# How a three-helix minibinder meets a helix-turn-helix domain: a substitution-by-substitution walk-through

The target is a helix-turn-helix domain protein, a member of a fold family best known for binding DNA. The binder is an 88-residue minibinder made of three helices. Every structure below, and every verdict on a substitution, was computed by a structure prediction model judging the interface; nothing was measured, so real binding remains unknown.

Target sequence: MTNKEQFLFSALDLFKDMIKNGECSKQDINYFCDFSKRELDNRGASVGKKQWLTKEDASEMLGVSTSTFDRYVLKGGLPRGKKILGQKSLVWKREQVEQCKMLMLLKAK

Starting binder sequence: PSNMAQALSMAHPMLLDIIEDFLENVSSMSEEEKEEQKAIIKGLYDKLASIIEDMKKIAEREGMDKAAKDAQNILKALKEALDKVESQ

This is the structural model for those sequences.
């Protein structure tokens, strides 16, 4: 079982508990349904997502400055960037940045 | 929207990505690898579908007709995706 799969199992268990505890408002339900419908509509038209992100792209996805991004990497919240052929700067896997984003949302209150 | 709603909304495309990756690569997998991956996907589907079903029931109870209809359609699409996995 991959790290992404293990992470998603744990996140889904947490979401189930939050809903059982009454932590799901009408606004939350509307947001999820609108987002998910849009995702389904767009998936048939989607062209492949970039698997490797620059620091700038990853920072934008996280909603943070590149300075804050560097701090996350330094503290181990994200792995070190990789140098791959054809890239001038270090890059990060999209799935790892996505997991970081979900953790940030889950830890914020 | 709350941070929970935003985080939960990310889980849906994450599962769809896992399903799409499986369907794209299944022709090169051993029978043992296929059955293991199918079981993992079914487990994730069960958990996410259960969450969406709970939200659908809340929407129904609260008179949120559009959200309840949308949740049902999302569940149908997710089940169709699972059926493709199970047919491999």
């Amino acid at each position: 079982m991959t790290n992404k799969e293990q992470f998603l199992f744990s996140a889904l268990d947490l979401f189930k508990d939050m809903i059982k505890n009454g932590e799901c408002s009408k606004q939350d339900i509307n947001y999820f349904c609108d987002f998910s419908k849009r995702e389904l509509d767009n998936r048939g038209a989607s062209v492949g997502k970039k698997q490797w992100l620059t620091k700038e792209d990853a920072s934008e996805m996280l909603g943070v400055s590149t300075s804050t991004f560097d701090r996350y990497v330094l503290k181990g919240g994200l792995p070190r960037g990789k140098k791959i052929l054809g890239q001038k700067s270090l890059v990060w896997k999209r799935e790892q940045v996505e997991q970081c984003k979900m953790l940030m949302l889950l830890k914020a209150k | 929207p709350s941070n929970m709603a935003q985080a939960l909304s990310m889980a849906h495309p994450m599962l769809l990505d896992i399903i799409e990756d499986f369907l794209e690569n299944v022709s090169s997998m051993s029978e043992e690898e296929k059955e293991e991956q199918k079981a993992i996907i079914k487990g994730l589907y069960d958990k996410l579908a259960s969450i969406i079903e709970d939200m659908k029931k809340i929407a129904e109870r609260e008179g949120m007709d559009k959200a309840a209809k949308d949740a049902q359609n999302i569940l149908k699409a997710l089940k169709e995706a699972l059926d493709k996995v199970e047919s491999q």

The site on the target is a greasy surface with a charged rim. Leu8, Leu12, Phe15, Ile19, Ile29, Phe32 and Leu105 supply much of the grease, while Lys4, Lys16, Lys26 and Arg43 bring positive charge and Glu5, Asp13, Asp28 and Glu98 negative. In the starting design, binder helices 1 and 2 cover most of this surface, and helix 3 reaches the target's Cys33, Asp34 and Lys37.

Each variant below is compared with the reference, meaning the best design so far. The starting design is the first reference.

## 1. S2Q, L8I and Q37M

This variant was predicted to bind about as well as the reference, which stayed in place. In the N-terminal loop, binder Ser2 had hydrogen-bonded to target Asp28; Gln2 lay against Tyr31 instead. On helix 1, Ile8 kept Leu8's contacts with target Phe15 and Phe32. On helix 2, Met37 still touched Glu5 but lost the hydrogen bond Gln37 had made to it. Leucine and isoleucine are alike in size and greasiness, which probably explains why position 8 took the swap. The contacts don't show why the lost hydrogen bonds cost so little.

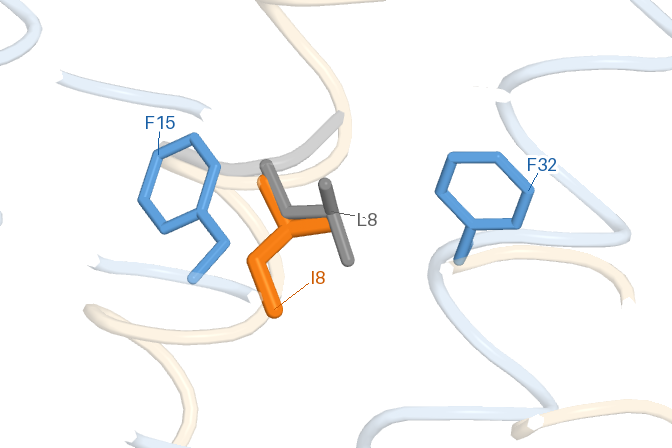
Close-up of L8I beside target Phe15 and Phe32, with the old side chain in gray, the new one in orange and the target's residues in blue. Only one of the repeated predictions is pictured each time, with dashes for its possible hydrogen bonds; some don't hold up in repeat predictions, and the text doesn't count them.

## 2. A11T, L15I and K47R

The model saw no real difference here either, and the reference was kept. Binder Ala11, on helix 1, had only grazed the target; Thr11 made somewhat fuller contact with Leu8, Leu12 and Phe15. Residue 15 stayed at the edge of the interface as either leucine or isoleucine. On helix 2, Arg47 kept the salt bridge that Lys47 had formed with target Asp13, along with contacts to Phe9 and Leu12. Both side chains are positively charged, which likely made them interchangeable beside an aspartate.

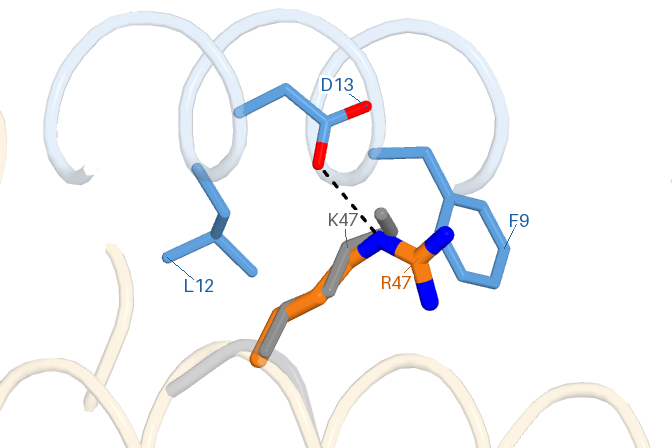
Close-up of K47R beside target Phe9, Leu12 and Asp13.

## 3. I51E, A71M and A77G

Again the prediction was essentially level, and the reference did not change. Binder Ile51 sits mid-helix 2, against target Leu12, Phe15, Lys16 and Ile19, and Glu51 touched the same four residues. On helix 3, Met71 reached Ile29, Phe32 and Cys33, where Ala71 had barely met Cys33, while Gly77 gave up Ala77's contact with Leu40. An acid among greasy residues sounds costly, but the positive charge of Lys16 may have made it tolerable. Whether Met71 also compensated can't be told from this combination.

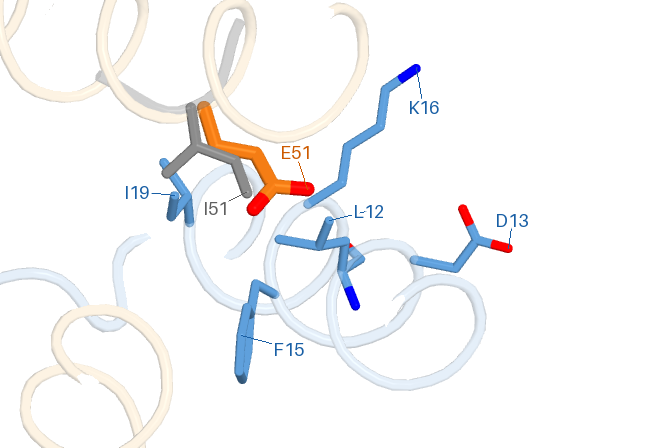
Close-up of I51E beside target Leu12, Asp13, Phe15, Lys16 and Ile19.

## 4. M14G and L44E

This pair was predicted to bind far worse, and it was set aside. Binder Met14, on helix 1, had lain across target Lys4, Leu8, Glu98 and Met102; Gly14 only brushed Lys4 and Leu8. On helix 2, Glu44 kept Leu44's contact with Phe9 but lost the one with Leu8. Binder Asp17 also lost its salt bridge with Lys49. The likely common thread is lost greasy contact around target Leu8, though the variant doesn't show which substitution did more harm.

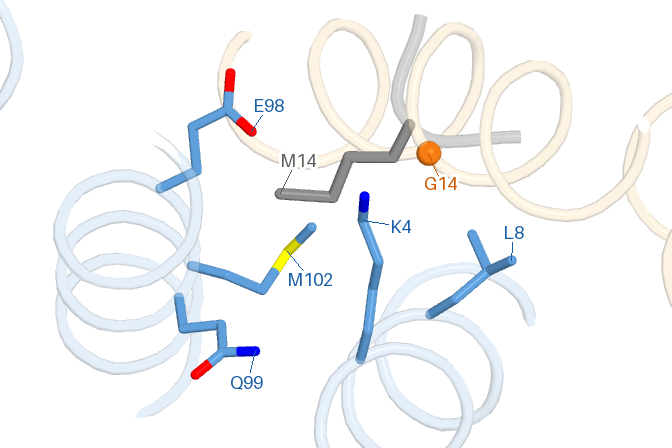
Close-up of M14G beside target Lys4, Leu8, Glu98, Gln99 and Met102.

## 5. A11F, P13A and A67G

The model favored this variant: it was more likely to bind, by a plain margin, and it became the new reference. On helix 1, Phe11 pressed against target Leu8, Leu12 and Met102, which Ala11 had only grazed. Ala13 lost Pro13's contact with Phe35 but kept Glu39 and the hydrogen bond from its own backbone to Arg43. On helix 3, Gly67 touched even less than Ala67 had, just skimming Cys33. The added aromatic surface at position 11 is one possible source of the gain, but the three changes came together and none can be credited alone.

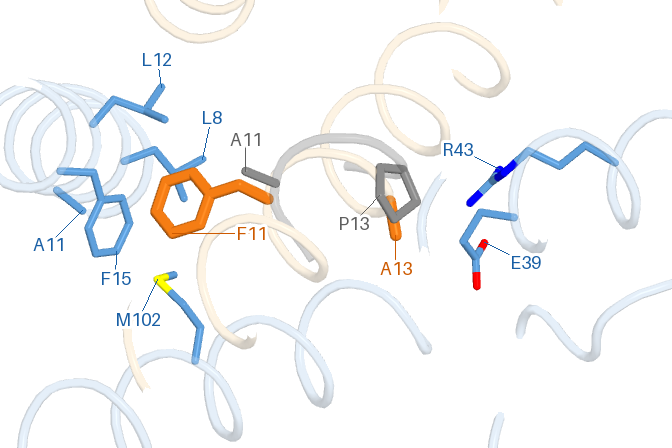
Close-up of A11F and P13A beside target Leu8, Ala11, Leu12, Phe15, Glu39, Arg43 and Met102.

## 6. M10F and E62D

A predicted loss, so the reference from variant 5 stood. Binder Met10, on helix 1, had touched target Glu98 and Lys101; Phe10 kept Lys101 and added Phe35, Met61 and Leu105. At the far end of helix 2, Asp62 stayed near Lys26 but no longer formed Glu62's salt bridge with it. Aspartate is shorter than glutamate, which may be why that pairing failed. Phe10 gained contacts, so its own effect remains unclear.

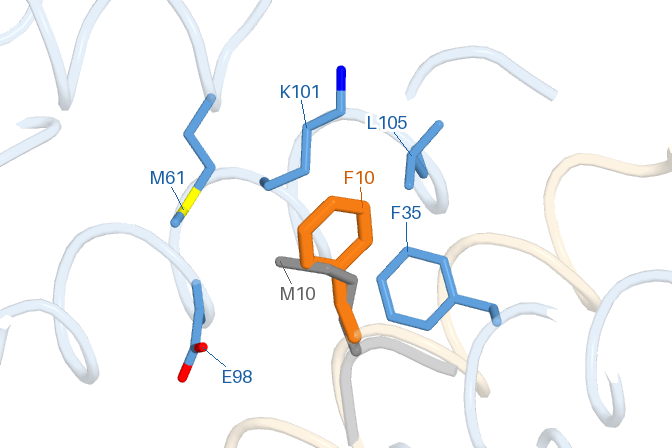
Close-up of M10F beside target Phe35, Met61, Glu98, Lys101 and Leu105.

## 7. A5M, S9Q and M10R

All three substitutions fell on helix 1, and together they were predicted to diminish binding greatly; the reference was unchanged. Met5 kept Ala5's contact with target Asp28 and added Phe32. Gln9 touched Tyr31 and Phe32 as well as Ser9's partner Phe35, and its side chain hydrogen-bonded to Tyr31's backbone. Arg10, however, held no steady contact where Met10 had met Glu98 and Lys101. Binder Asn3, Gln6 and Ala13 each lost a contact too. The larger side chains at 5 and 9 may have crowded the helix, outweighing their local gains.

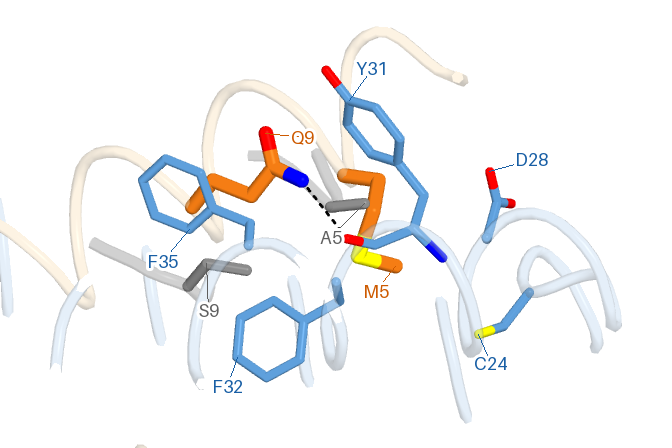
Close-up of A5M and S9Q beside target Cys24, Asp28, Tyr31, Phe32 and Phe35.

## 8. N3S, M4F and K47V

By the model, this variant was less likely to bind, and it was not carried forward. Near the start of helix 1, the side chain of binder Asn3 had hydrogen-bonded to the backbone of target Leu105 and Ala108; Ser3 kept only its contact with Leu105. Phe4 touched the same residues as Met4: Met18, Ile19, Cys24 and Asp28. On helix 2, Val47 lost both the salt bridge with Asp13 and the contact with Phe9. Valine has no charge to offer Asp13, a probable part of the loss, whereas arginine had kept that bridge in variant 2.

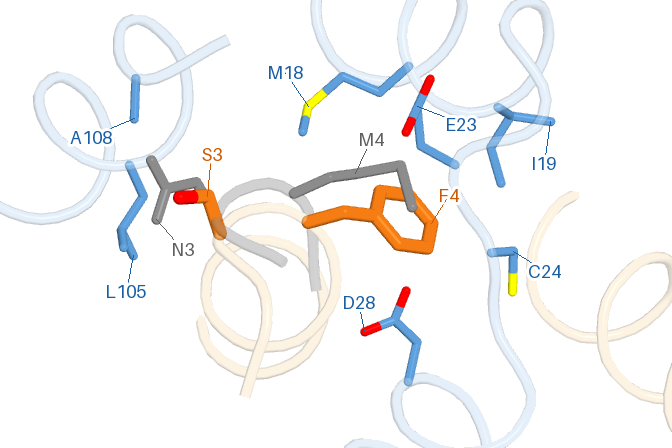
Close-up of N3S and M4F beside target Met18, Ile19, Glu23, Cys24, Asp28, Leu105 and Ala108.

## 9. A13N, L16Q and L44R

The predicted loss was large, and the reference held. The modelled binder also shifted on the target, so the damage was not purely local. On helix 1, Asn13 lost the backbone hydrogen bond to target Arg43 and hardly met Glu39, while Gln16 lost Leu16's contact with Arg43. On helix 2, Arg44 formed a salt bridge with Glu5 and kept Phe9, but gave up Leu8. Binder Ser2 lost its hydrogen bonds to Asp28 as well. Swapping grease for polarity at 16 and 44 is a plausible cause, and the new charge pair evidently did not make up for the rest.

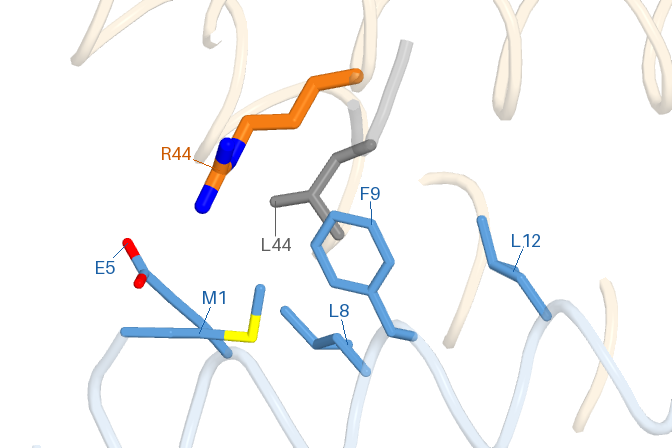
Close-up of L44R beside target Met1, Glu5, Leu8, Phe9 and Leu12.

## 10. I51L and E62D

This one was expected to hurt binding, and the reference remained. Leu51 kept Ile51's contacts with target Phe15, Lys16 and Ile19 but lost Leu12. Asp62 had no steady contact at all, where Glu62 had formed a salt bridge with Lys26. The shorter acid again looks like a poor match for that lysine, as in variant 6, although a second substitution was present both times.

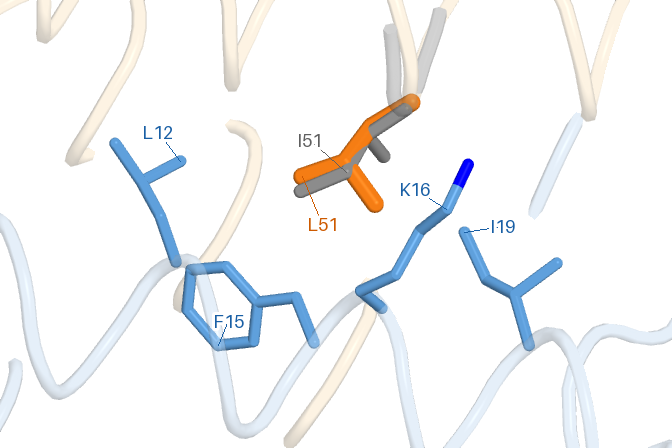
Close-up of I51L beside target Leu12, Phe15, Lys16 and Ile19.

## 11. A5K and E20Y

Far worse binding was predicted, so nothing was carried forward. On helix 1, Lys5 touched target Asp28 and Tyr31 but formed no salt bridge with the aspartate. Further along the helix, Tyr20 still lay against Arg43 without Glu20's salt bridge. In the binder's loop, Pro1 lost Tyr31 and Ser2 lost its hydrogen bonds to Asp28. Tyrosine carries no negative charge to pair with Arg43, which probably contributed; the share owed to Lys5 is unknown.

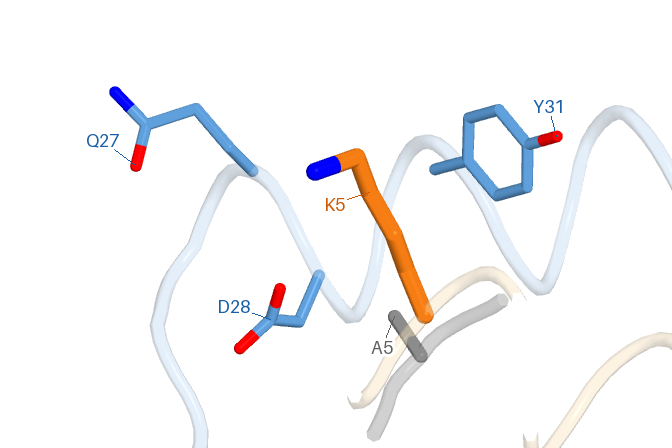
Close-up of A5K beside target Gln27, Asp28 and Tyr31.

## 12. A7G and F11A

This variant was predicted to bind better, a plain gain, and it became the reference. Both substitutions trimmed helix 1. Gly7 only skimmed target Phe15, which Ala7 had touched more firmly, and Ala11 gave up most of Phe11's contact with Leu8, Leu12 and Met102. Elsewhere, binder Met14 and Ile18 picked up Lys4, and Gln37 regained a hydrogen bond to Glu5. Smaller side chains may have relieved crowding and let these neighbors engage, but the two changes were not separated.

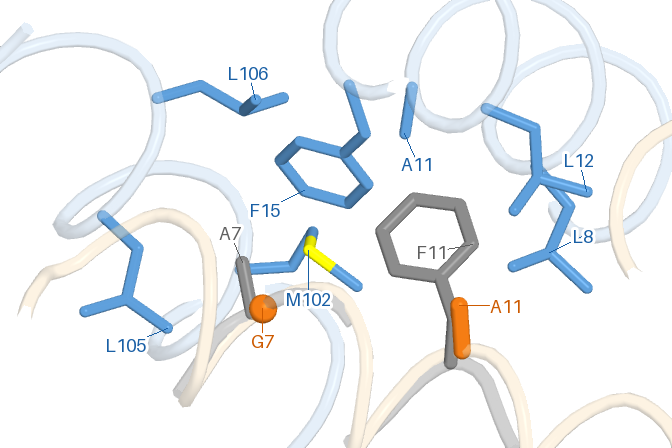
Close-up of A7G and F11A beside target Leu8, Ala11, Leu12, Phe15, Met102, Leu105 and Leu106.

## 13. Q6Y and A39S

Predicted binding was practically unchanged, and the reference from variant 12 stayed. On helix 1, Tyr6 kept Gln6's contact with target Tyr31 but lost Leu105. Residue 39, on helix 2, had no steady contact with the target as either alanine or serine. An aromatic ring facing Tyr31 may have offset the lost leucine contact.

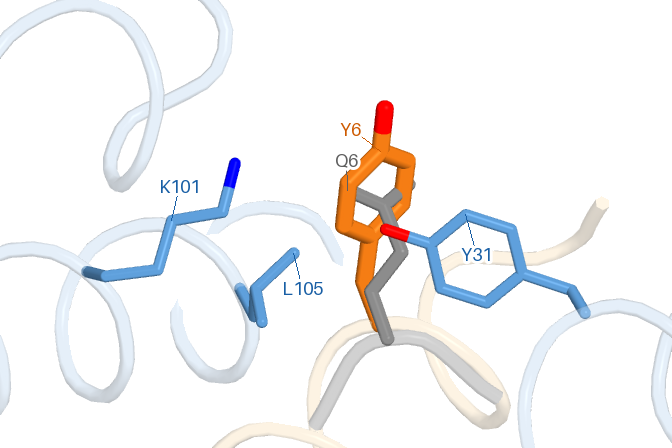
Close-up of Q6Y beside target Tyr31, Lys101 and Leu105.

## 14. E20D and E36W

The model predicted a loss, leaving the reference as it was. Asp20 kept the salt bridge with target Arg43 but not the broader contact Glu20 had made. On helix 2, Trp36 grazed Met1 just as Glu36 had, so its bulk bought nothing visible. Next to it, Gln37 lost its hydrogen bond to Glu5. Aspartate's shorter side chain may explain the thinner contact with Arg43, but Trp36 could equally be to blame.

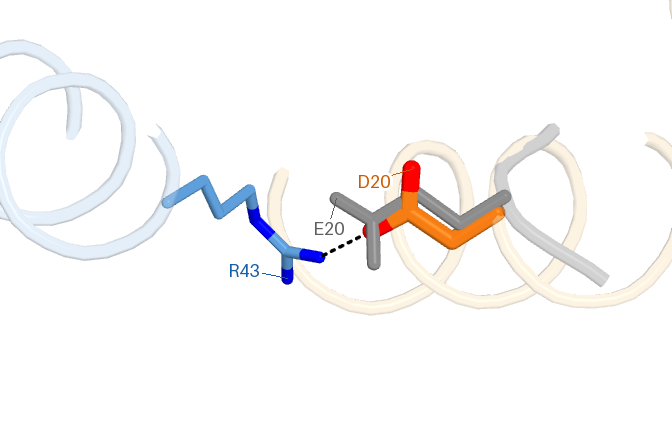
Close-up of E20D beside target Arg43.

## 15. Q6W and L48E

No meaningful change was predicted, and the reference was retained. Trp6 only skimmed target Tyr31 and lost Leu105. On helix 2, Glu48 still lay against Leu12, as Leu48 had. Other contacts were reshuffled: binder Ala13 gained Phe35 and Met14 gained Phe7, while Asn3 lost Leu105 and Met10 lost Glu98. These gains and losses may simply have balanced.

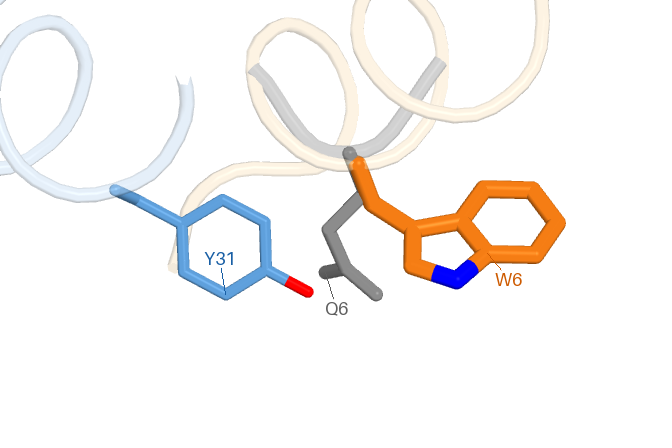
Close-up of Q6W beside target Tyr31, with the old binder laid onto the new pose.

## 16. M4Y, H12R and M55I

Together these were predicted to bind far worse, and the reference survived. On helix 1, Tyr4's side chain hydrogen-bonded to the backbone of target Phe15, but Met4's contact with Ile19 was gone. Arg12 still touched Ser36, yet lost His12's hydrogen bond to it and the contacts with Phe32 and Leu40. On helix 2, Ile55 kept Ile29 and Phe32 but not Cys24. A bulky, charged arginine probably suits the greasy neighborhood of Phe32 and Leu40 poorly, though the three effects can't be separated.

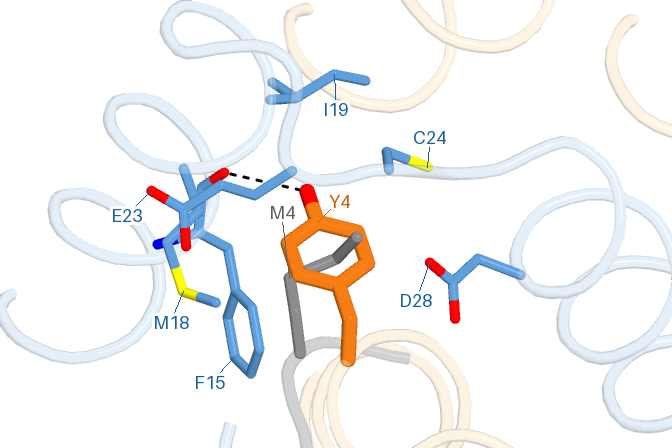
Close-up of M4Y beside target Phe15, Met18, Ile19, Glu23, Cys24 and Asp28.

## 17. P1Y and A11F

This variant was much less likely to bind, by the model, and was not adopted. In the loop, Tyr1 kept Pro1's contact with target Tyr31. Phe11 again pressed against Leu8, Leu12 and Met102, but binder Met14 and Ile18 lost Lys4, and Gln37 lost its hydrogen bond to Glu5. Those are the same contacts that appeared when Phe11 was removed in variant 12, which hints that its bulk works against them. P1Y may still have contributed.

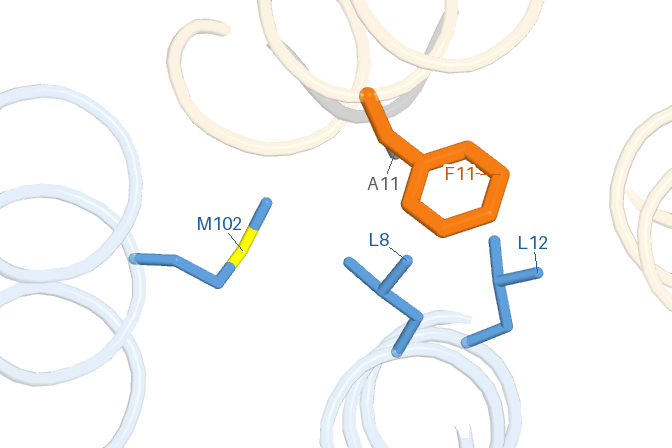
Close-up of A11F beside target Leu8, Leu12 and Met102.

## The resulting design

The best design overall was variant 12. It differs from the start by A7G, P13A and A67G, with position 11 back to alanine, and it is predicted to bind far better than the starting design.

Final binder sequence: PSNMAQGLSMAHAMLLDIIEDFLENVSSMSEEEKEEQKAIIKGLYDKLASIIEDMKKIAEREGMDKGAKDAQNILKALKEALDKVESQ

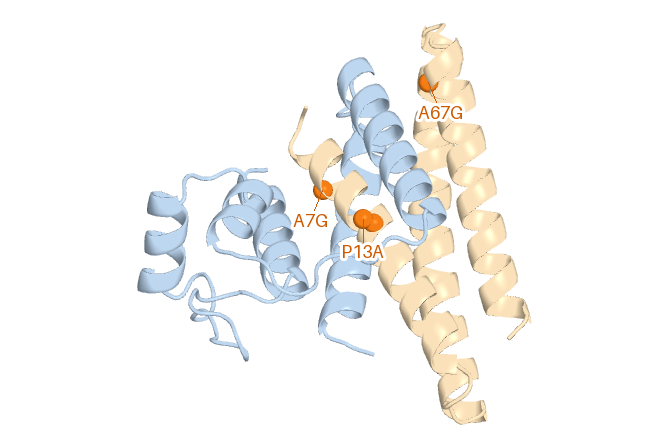
The whole final complex, with the target in pale blue, the binder in pale orange and the side chains that differ from the start as orange spheres.

## What this target wants from a binder

The predictions favor a greasy core with well-placed charges around it. On helix 1, that means methionine at 4, 10 and 14 and leucine at 16; on helix 2, leucine at 44. Every replacement tried at these positions appeared in a variant predicted to be worse, always alongside other changes. Position 44 makes the strongest case, since both an acid and a base there came with large predicted losses.

Charge matters most where it meets its opposite. The predictions favor glutamate at 20 for target Arg43 and glutamate at 62 for Lys26; aspartate accompanied a loss at both. Position 47 wants a positive side chain for Asp13, and lysine and arginine served equally well. His12 and Asn3 also look worth keeping for their hydrogen bonds, though neither was tested alone.

Helix 1 also seems to need small residues where it runs close to the target. Alanine at 5 looks preferable to methionine or lysine, and glycine at 7 and alanine at 13 belong to the best design. Position 11 carries a caution: phenylalanine was present in one predicted gain, yet removing it came with another and restoring it with a large loss. More contact at one residue is not always a better interface.

Some positions are forgiving. Residue 6 accepted tyrosine or tryptophan, 8 accepted isoleucine, and 48 accepted glutamate, all without a clear predicted change. Position 51 tolerated glutamate in one combination, while leucine there came with a loss that E62D may explain. What the predictions advise against is polar or charged residues at 16 and 44, bulk at 5, and shortened acids at 20 and 62.